# Designing a nanobody against DNA-directed RNA polymerase subunit alpha

The target is DNA-directed RNA polymerase subunit alpha, in this sequence: MMFAEVEMKLAQYAQWAGNPLRPLNFPGRSIYARAIPDTIDEDALPALSDEEARAVGNALLALKQHQPQSHRAIEARFFFRMADDEIGRRCGLGTRKRVHEIRQRGYAFLQGRLSV

The starting nanobody binder, numbered sequentially along its chain: EVQLVESGGGLVQPGGSLRLSCAASGSISSSNAMAWYRQAPGKGRELVAGIFSLGDIIYADSVKGRFTISRDNAKNTLYLQMNSLRPEDTAVYYCAFFELADDDNPGYYYWGQGTLVTVSS

In silico complex, binder last:
């Protein structure tokens, strides 16, 4: 709940990256369905502009450099569509609760970068 | 521009092996996340195996111990070695690369057009 806007932007970014209007290689929407927060209809997410998507991408690159553990958890959650218990087990990040905490730290970092 | 070309699909008997390749044209960073997905007829696309941008590897539970993902950065090629194939592995297999945006790169999710694997009992 605290970072619903950040989670929405990450889901929109994953959708933007797979947008069928991008050249040639359409990724399909099933990848993004599991990354979207429960309160949002996945098929109805507004498209990011290219400018907005670039901002999310730059924030993720900064996260990767400054908090690599949080970047791994967020990448696993949104781009590889893993649940937190799977992330903990498969990525060596501990319990489901620990993974949730790691993602929350990443969301806080991203929120600071994406305000405007 | 990055273009991905999958190859290595085909018809194989249960218990057989195939090696899928995904050759990328253009400049690709070794820090990109990479994955194989598959889609069976009438089903959604699912993750088969992935390499995270920090190098960690993950497999779907249904393929652990049978499939191996790897990459060769010198050849810009992603591989999927598929052993002990079963009829339920029948699908179109897609490779995907993910490149984060930065000041020098626009950031993209690249997909190949797919290669069909048929495992016939």
């Amino acid at each position: 709940m605290m970072f619903a806007e950040v989670e929405m932007k990450l889901a929109q970014y994953a959708q933007w990256a797979g947008n069928p209007l991008r050249p040639l290689n359409f990724p399909g929407r099933s990848i993004y369905a599991r990354a979207i927060p429960d309160t949002i209809d996945e098929d109805a997410l507004p498209a990011l502009s290219d400018e907005e998507a670039r901002a999310v991408g730059n924030a993720l690159l900064a996260l990767k450099q400054h908090q690599p553990q949080s970047h791994r958890a967020i990448e696993a959650r949104f781009f590889f569509r893993m649940a937190d218990d799977e992330i903990g087990r498969r990525c060596g990040l501990g319990t489901r609760k620990r993974v949730h905490e790691i993602r929350q730290r990443g969301y806080a970092f991203l929120q600071g970068r994406l305000s405007v | 521009e990055v273009q991905l070309v999958e190859s290595g699909g085909g018809l194989v008997q249960p218990g057989g092996s195939l090696r899928l390749s995904c050759a990328a044209s253009g400049s690709i960073s070794s820090s990109n996340a990479m994955a194989w997905y598959r889609q069976a007829p009438g089903k959604g696309r699912e993750l088969v195996a992935g390499i995270f941008s920090l190098g960690d590897i993950i497999y779907a539970d249904s393929v652990k111990g049978r499939f191996t993902i790897s990459r060769d950065n010198a050849k810009n090629t992603l591989y999927l070695q598929m052993n002990s194939l079963r009829p339920e592995d029948t699908a179109v297999y897609y490779c995907a690369f993910f490149e984060l945006a930065d000041d020098d790169n626009p950031g993209y999710y690249y997909w190949g057009q797919g290669t069909l694997v048929t495992v016939s009992s």

All structures and effects described here come from computer predictions, not from measurements.

## The CDR3 and CDR2 loops

Step 1. The binder's Y108 rests against the target's R22. What does Y108Q do?

Prediction: Binding is about as strong as before, so the starting design remains the parent sequence, the best so far. The binder shifts, Q108 only grazes target A17, and binder S31 loses its backbone hydrogen bond to target K64. The ring's contact with R22 seems dispensable.

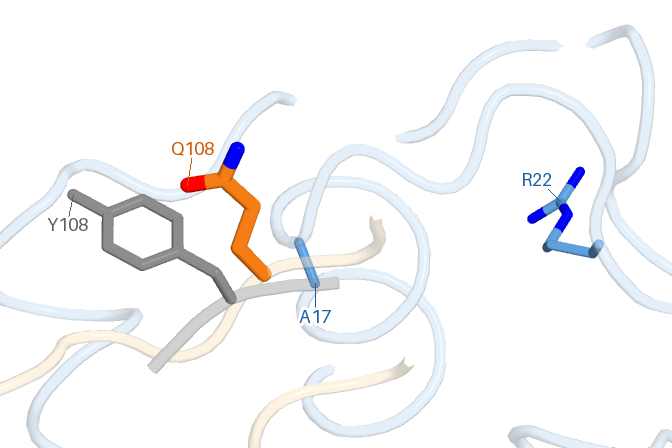
Y108Q beside target A17 and R22, with the old side chain gray, the new one orange and target residues blue. Each close-up shows one of several predicted models, with close polar atoms joined by dashes; the description keeps to bonds found in a majority of the models.

Step 2. Binder S53 hydrogen-bonds to target E75 through both backbone and side chain. How does S53E fare?

Prediction: Binding is much weaker, and no reliable pose emerges. A longer, negatively charged side chain would probably crowd this spot and repel E75.

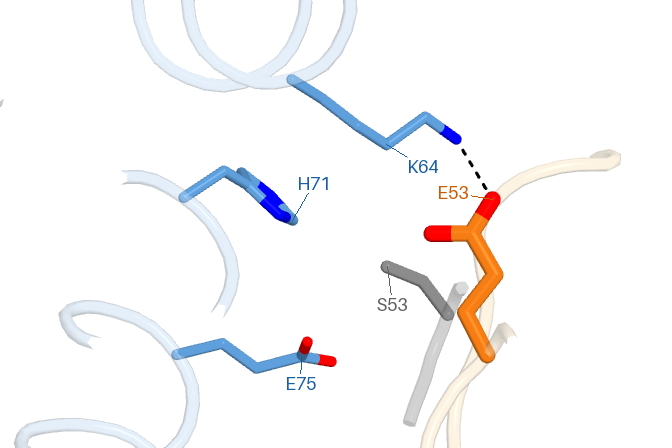
S53E with target K64, H71 and E75.

Step 3. Binder D102 lies against target L61. What follows from D102S?

Prediction: Binding is stronger, and D102S enters the parent sequence. S102 only brushes target R54, N58 and L61. In a shifted pose, binder A101 leaves target G57, meets W16 and forms a backbone hydrogen bond to Y13. Removing a charge beside a leucine may let the loop settle.

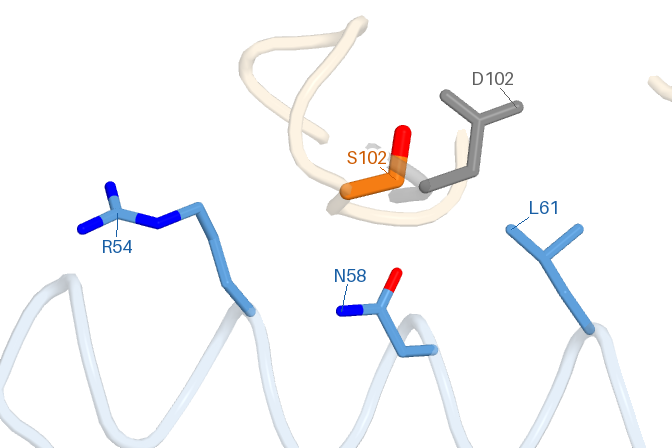
D102S with target R54, N58 and L61.

Step 4. Binder L100 contacts target Y13, L60 and L61, while A101 touches Y13 and W16 and hydrogen-bonds to Y13. What about L100I+A101L?

Prediction: The pair gives much weaker binding. The pose moves, both residues make only glancing contact, and the bond to Y13 disappears. Leucine may be too large for position 101, though this step cannot separate the changes.

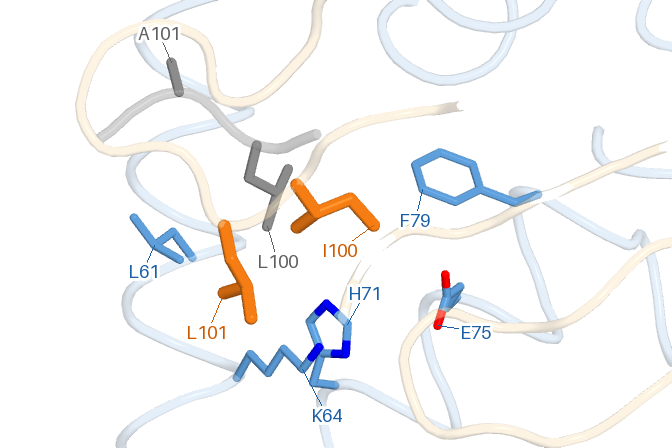
L100I+A101L with target L61, K64, H71, E75 and F79, the old binder overlaid on the new pose.

Step 5. How does S53Q affect the binder serine that hydrogen-bonds to target E75?

Prediction: Binding weakens. Q53 lies against target H71 and E75 and keeps the backbone bond, but the side-chain bond goes, as does binder S31's bond to target K64. Even without a charge, a long side chain seems to fit poorly.

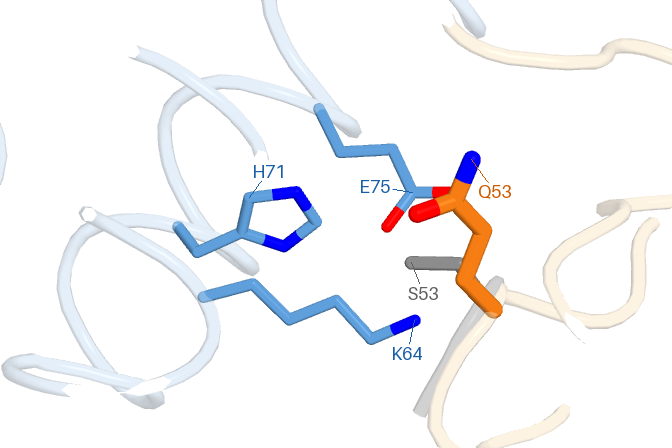
S53Q with target K64, H71 and E75.

## Around the target's K64, Y13 and A17

Step 6. The backbone of binder S31 hydrogen-bonds to target K64. What is the effect of S31D?

Prediction: Binding stays level, and the parent sequence keeps serine. The pose shifts and D31 forms a salt bridge with K64, perhaps just trading one polar contact for another of similar value.

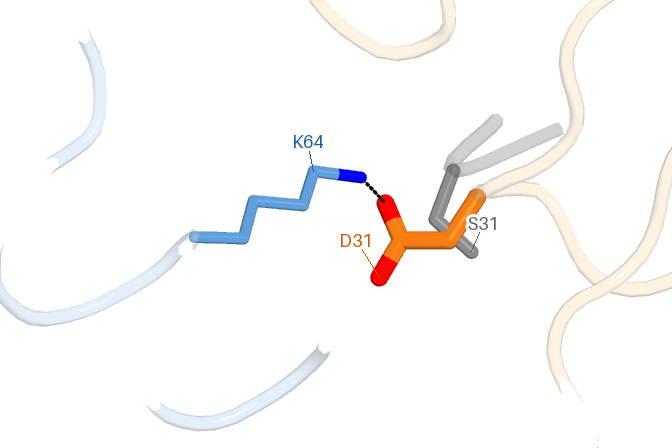
S31D with target K64.

Step 7. Binder S102 skims target R54, N58 and L61, and G107 skims Y13, W16 and A17. What does S102D+G107Y bring?

Prediction: The result is weaker binding. Y107 sits against target Y13, W16 and G57, but D102 has no lasting contact and binder L100 loses Y13. Undoing step 3 could explain the decline, so the tyrosine's own effect is uncertain.

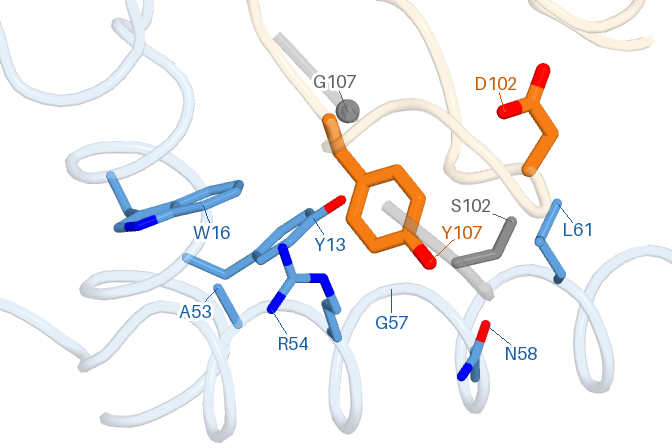
S102D+G107Y with target Y13, W16, A53, R54, G57, N58 and L61.

Step 8. Binder Y109 contacts target A17, N19 and P20, and shares a backbone hydrogen bond with A17. What happens with Y109F?

Prediction: Binding strengthens, and the parent sequence takes Y109F. The backbone bond survives while the ring settles against target A14, A17, G18 and F79. Binder F52 also gains target E75, and F98 gains F80. Without its hydroxyl, the ring probably suits this nonpolar patch better.

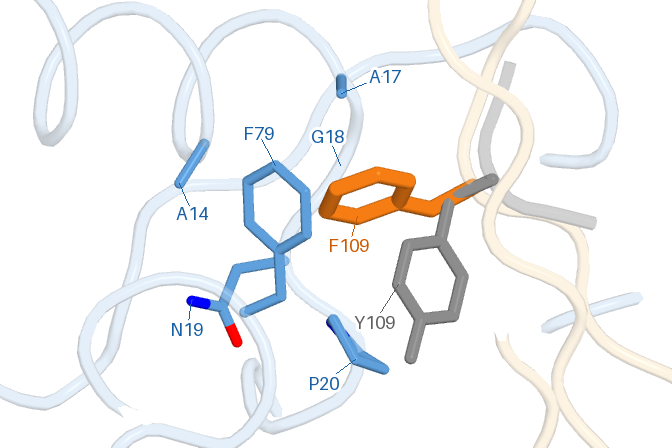
Y109F with target A14, A17, G18, N19, P20 and F79.

## CDR2 and the base of CDR3

Step 9. Binder L54 leans on target K64 and P68. How does L54M compare?

Prediction: Methionine makes binding weaker. It touches the same residues, so the contacts do not explain the loss.

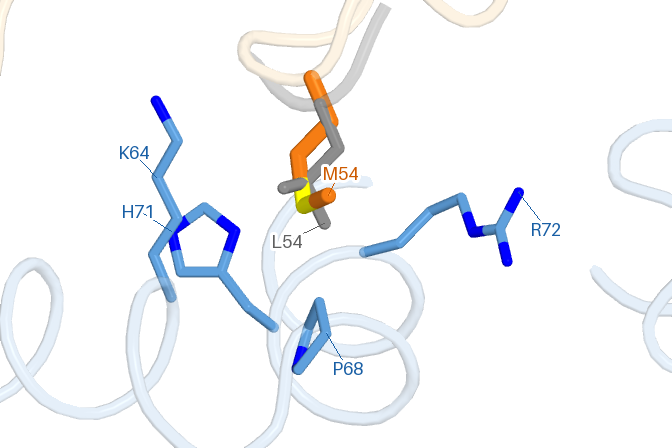
L54M with target K64, P68, H71 and R72.

Step 10. What does S53T do where the binder's serine hydrogen-bonds to target E75?

Prediction: Binding is far weaker. T53 keeps the bonds to E75 and presses on target K64 and H71, but the pose shifts and binder D103 loses its backbone bond to target N58. Together with glutamate and glutamine, this suggests little room for anything larger than serine.

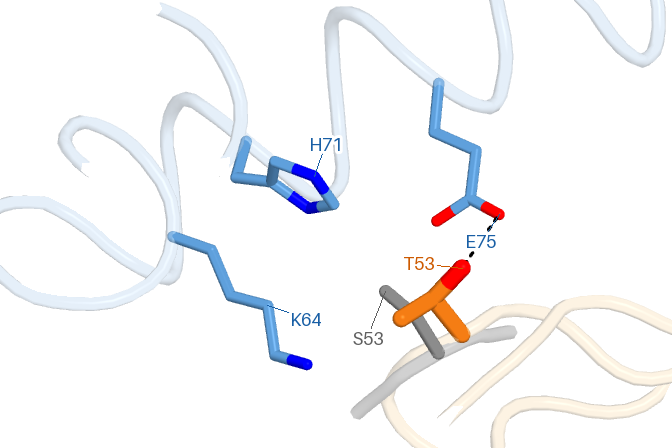
S53T with target K64, H71 and E75.

Step 11. Binder Y110 has no lasting contact with the target. Does Y110R matter?

Prediction: It weakens binding. R110 hardly reaches target A17, while binder A101 loses target R54 and Y108 loses W16. New contacts, from binder R45 to target F26 and from L54 to R72, do not appear to compensate. The tyrosine may help shape CDR3.

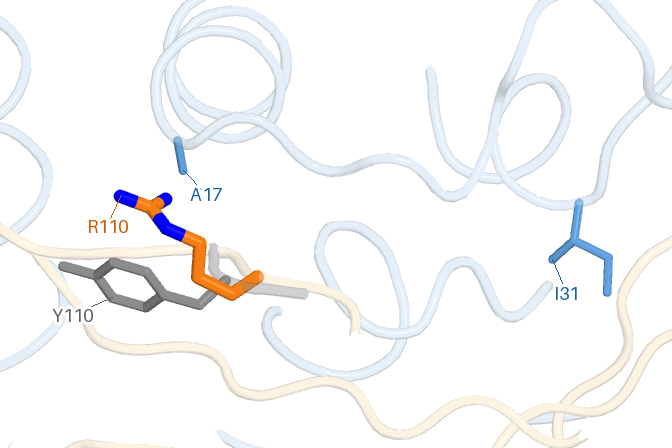
Y110R with target A17 and I31.

Step 12. Binder L54 touches target K64 and P68, and the backbone of Y59 hydrogen-bonds to target R90. What comes of L54I+Y59H?

Prediction: Binding is stronger, and both changes join the parent sequence. I54 adds target R72 to its contacts, H59 only grazes R90, and binder L47 meets target M82. Isoleucine's shape may fit better, but neither change is tested alone.

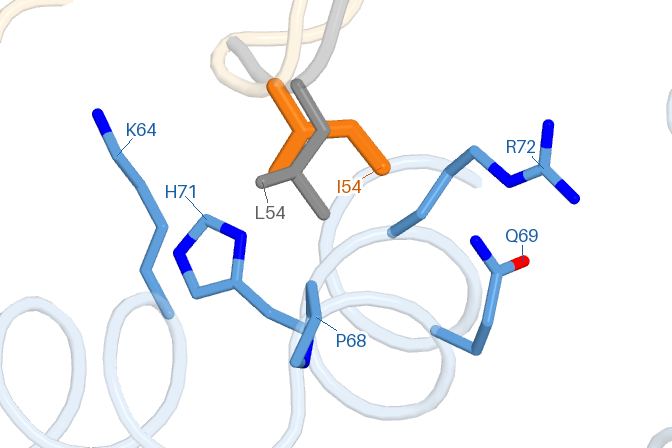
L54I with target K64, P68, Q69, H71 and R72.

Step 13. Binder F52 nestles among target R72, E75, A76, F80 and C91. How does F52L fare?

Prediction: Binding becomes much weaker. L52 retains only E75 and F80. As the pose moves, binder S53 loses a hydrogen bond to target H71 and F98 loses F79. Leucine probably cannot fill the space that the ring occupies.

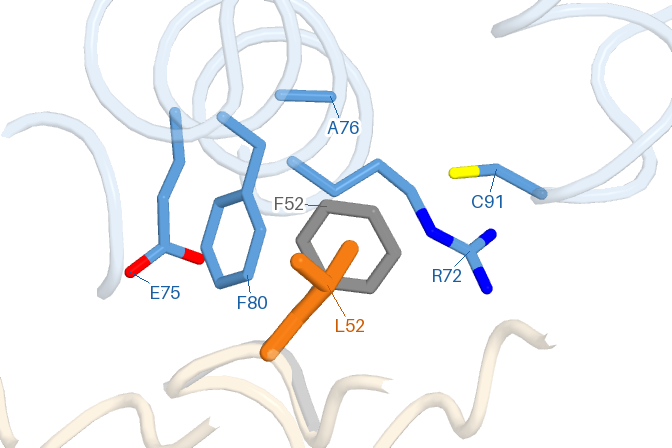
F52L with target R72, E75, A76, F80 and C91.

## Across CDR2 and CDR3

Step 14. Binder I54 contacts target K64, P68 and R72, and L100 contacts Y13, L60, L61 and F79. What does I54K+L100W do?

Prediction: Far weaker binding results, with no dependable pose. Lysine may be repelled by K64 and R72, tryptophan may overfill its site, or both.

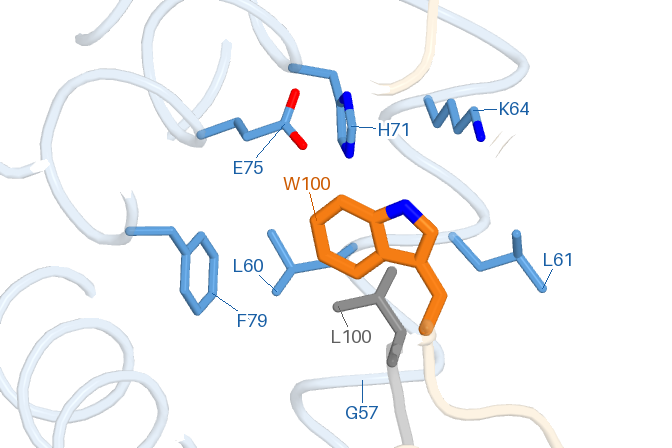
L100W with target G57, L60, L61, K64, H71, E75 and F79.

Step 15. Binder D103 rests on target R54 and hydrogen-bonds to N58, while Y110 has no stable target contact. What about D103Q+Y110M?

Prediction: Binding is much weaker. In a shifted pose, Q103 merely brushes R54 and N58, and M110 finds no steady partner. Binder Y108 also loses target W16, and F109 loses A14. The missing bonds to N58 are a plausible cause, but replacing Y110 may contribute.

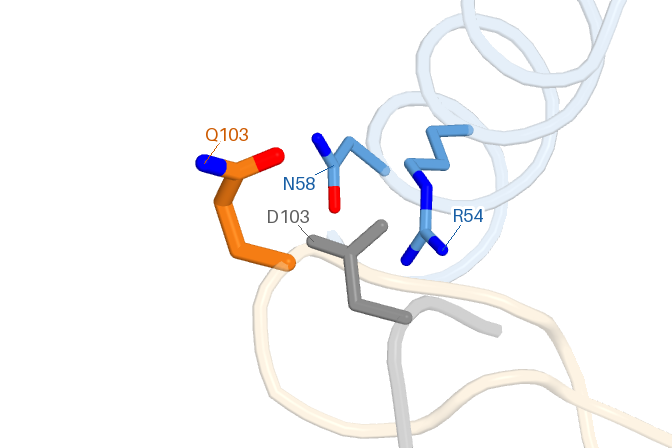
D103Q with target R54 and N58.

Step 16. Binder L100 sits against target Y13, L60, L61 and F79. What does L100I do alone?

Prediction: Binding is essentially unchanged, and the parent sequence keeps leucine. I100 trades Y13 for target G57 and holds the rest. Either side chain seems to fit, which points to A101L or the pairing in step 4, although the parent sequence has since changed.

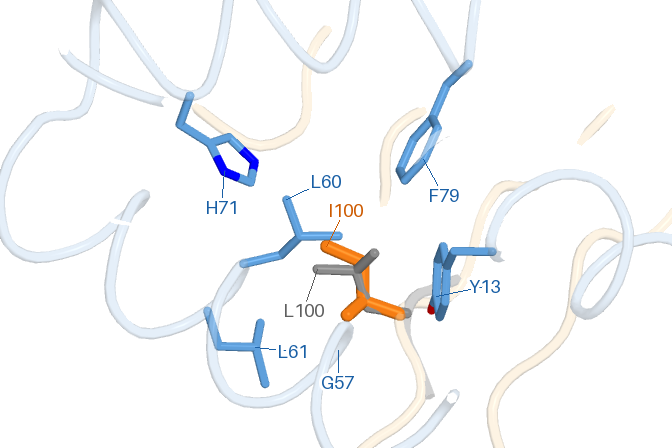
L100I with target Y13, G57, L60, L61, H71 and F79.

Step 17. Binder D56 forms a salt bridge with target R72, and Y110 makes no regular target contact. What follows from D56Y+Y110W?

Prediction: This pair leaves binding far weaker. Y56 lies against target R72 and C91 and hydrogen-bonds to C91's backbone, while W110 grazes target F26 and the pose shifts. Losing the salt bridge may be costly, but its effect cannot be separated from that of Y110W.

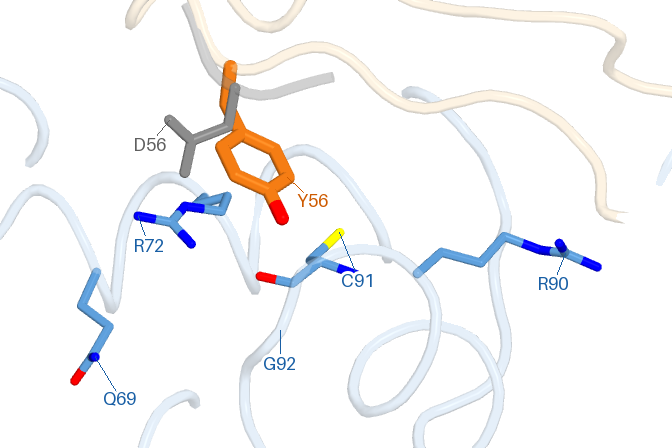
D56Y with target Q69, R72, R90, C91 and G92.

Step 18. Binder I58 touches target F80, M82 and R90. F109 touches Y13, A14, A17 and F79, with a backbone bond to A17. How does I58R+F109Y fare?

Prediction: Binding is much weaker, and the pose is uncertain. Arginine would put a positive charge near R90 on an otherwise nonpolar surface, and F109Y reverses step 8. Both may contribute.

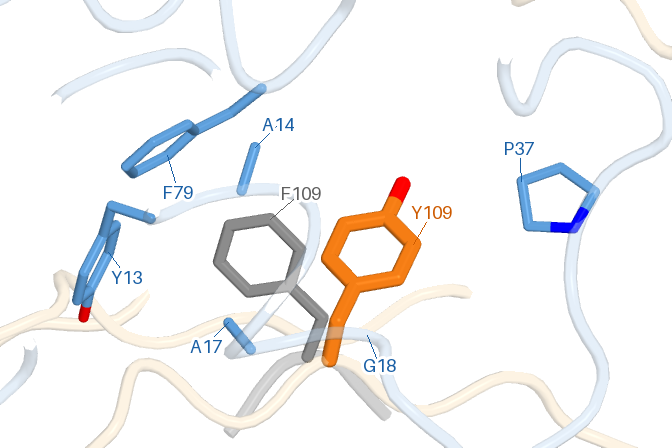
F109Y with target Y13, A14, A17, G18, P37 and F79, the variant overlaid on the earlier design's pose.

## The whole interface

The best design comes from step 12 and carries L54I+Y59H+D102S+Y109F. Its predicted binding is much stronger than the starting design's, and its interface is modelled with confidence.

Its sequence is: EVQLVESGGGLVQPGGSLRLSCAASGSISSSNAMAWYRQAPGKGRELVAGIFSIGDIIHADSVKGRFTISRDNAKNTLYLQMNSLRPEDTAVYYCAFFELASDDNPGYFYWGQGTLVTVSS

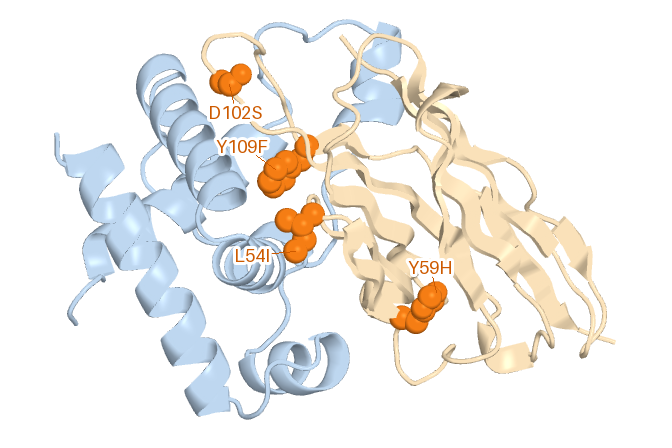
The final complex, with the target pale blue, the binder pale orange and the side chains that differ from the start as orange spheres.

## What this target wants from a binder

In CDR2, the predictions favor an aromatic ring at 52 against target A76, F80 and C91, and a small serine at 53 bonding to H71 and E75. The best design surrounds these with isoleucine at 54, aspartate at 56 facing target R72, and nonpolar isoleucine at 58, although the evidence for these choices comes mostly from paired changes.

In CDR3, they favor leucine or isoleucine at 100 against target L60, L61 and F79, serine over aspartate at 102, and phenylalanine over tyrosine at 109. Small A101 and the bonds from D103 to target N58 also look worth keeping. Binder positions 31 and 108 appear more tolerant.

The predictions argue against enlarging binder S53, shrinking F52, or placing methionine at 54. More tentatively, they discourage positive charges at 54 or 58, extra bulk at 100 or 101, and replacing Y110, even though it has no steady contact with the target.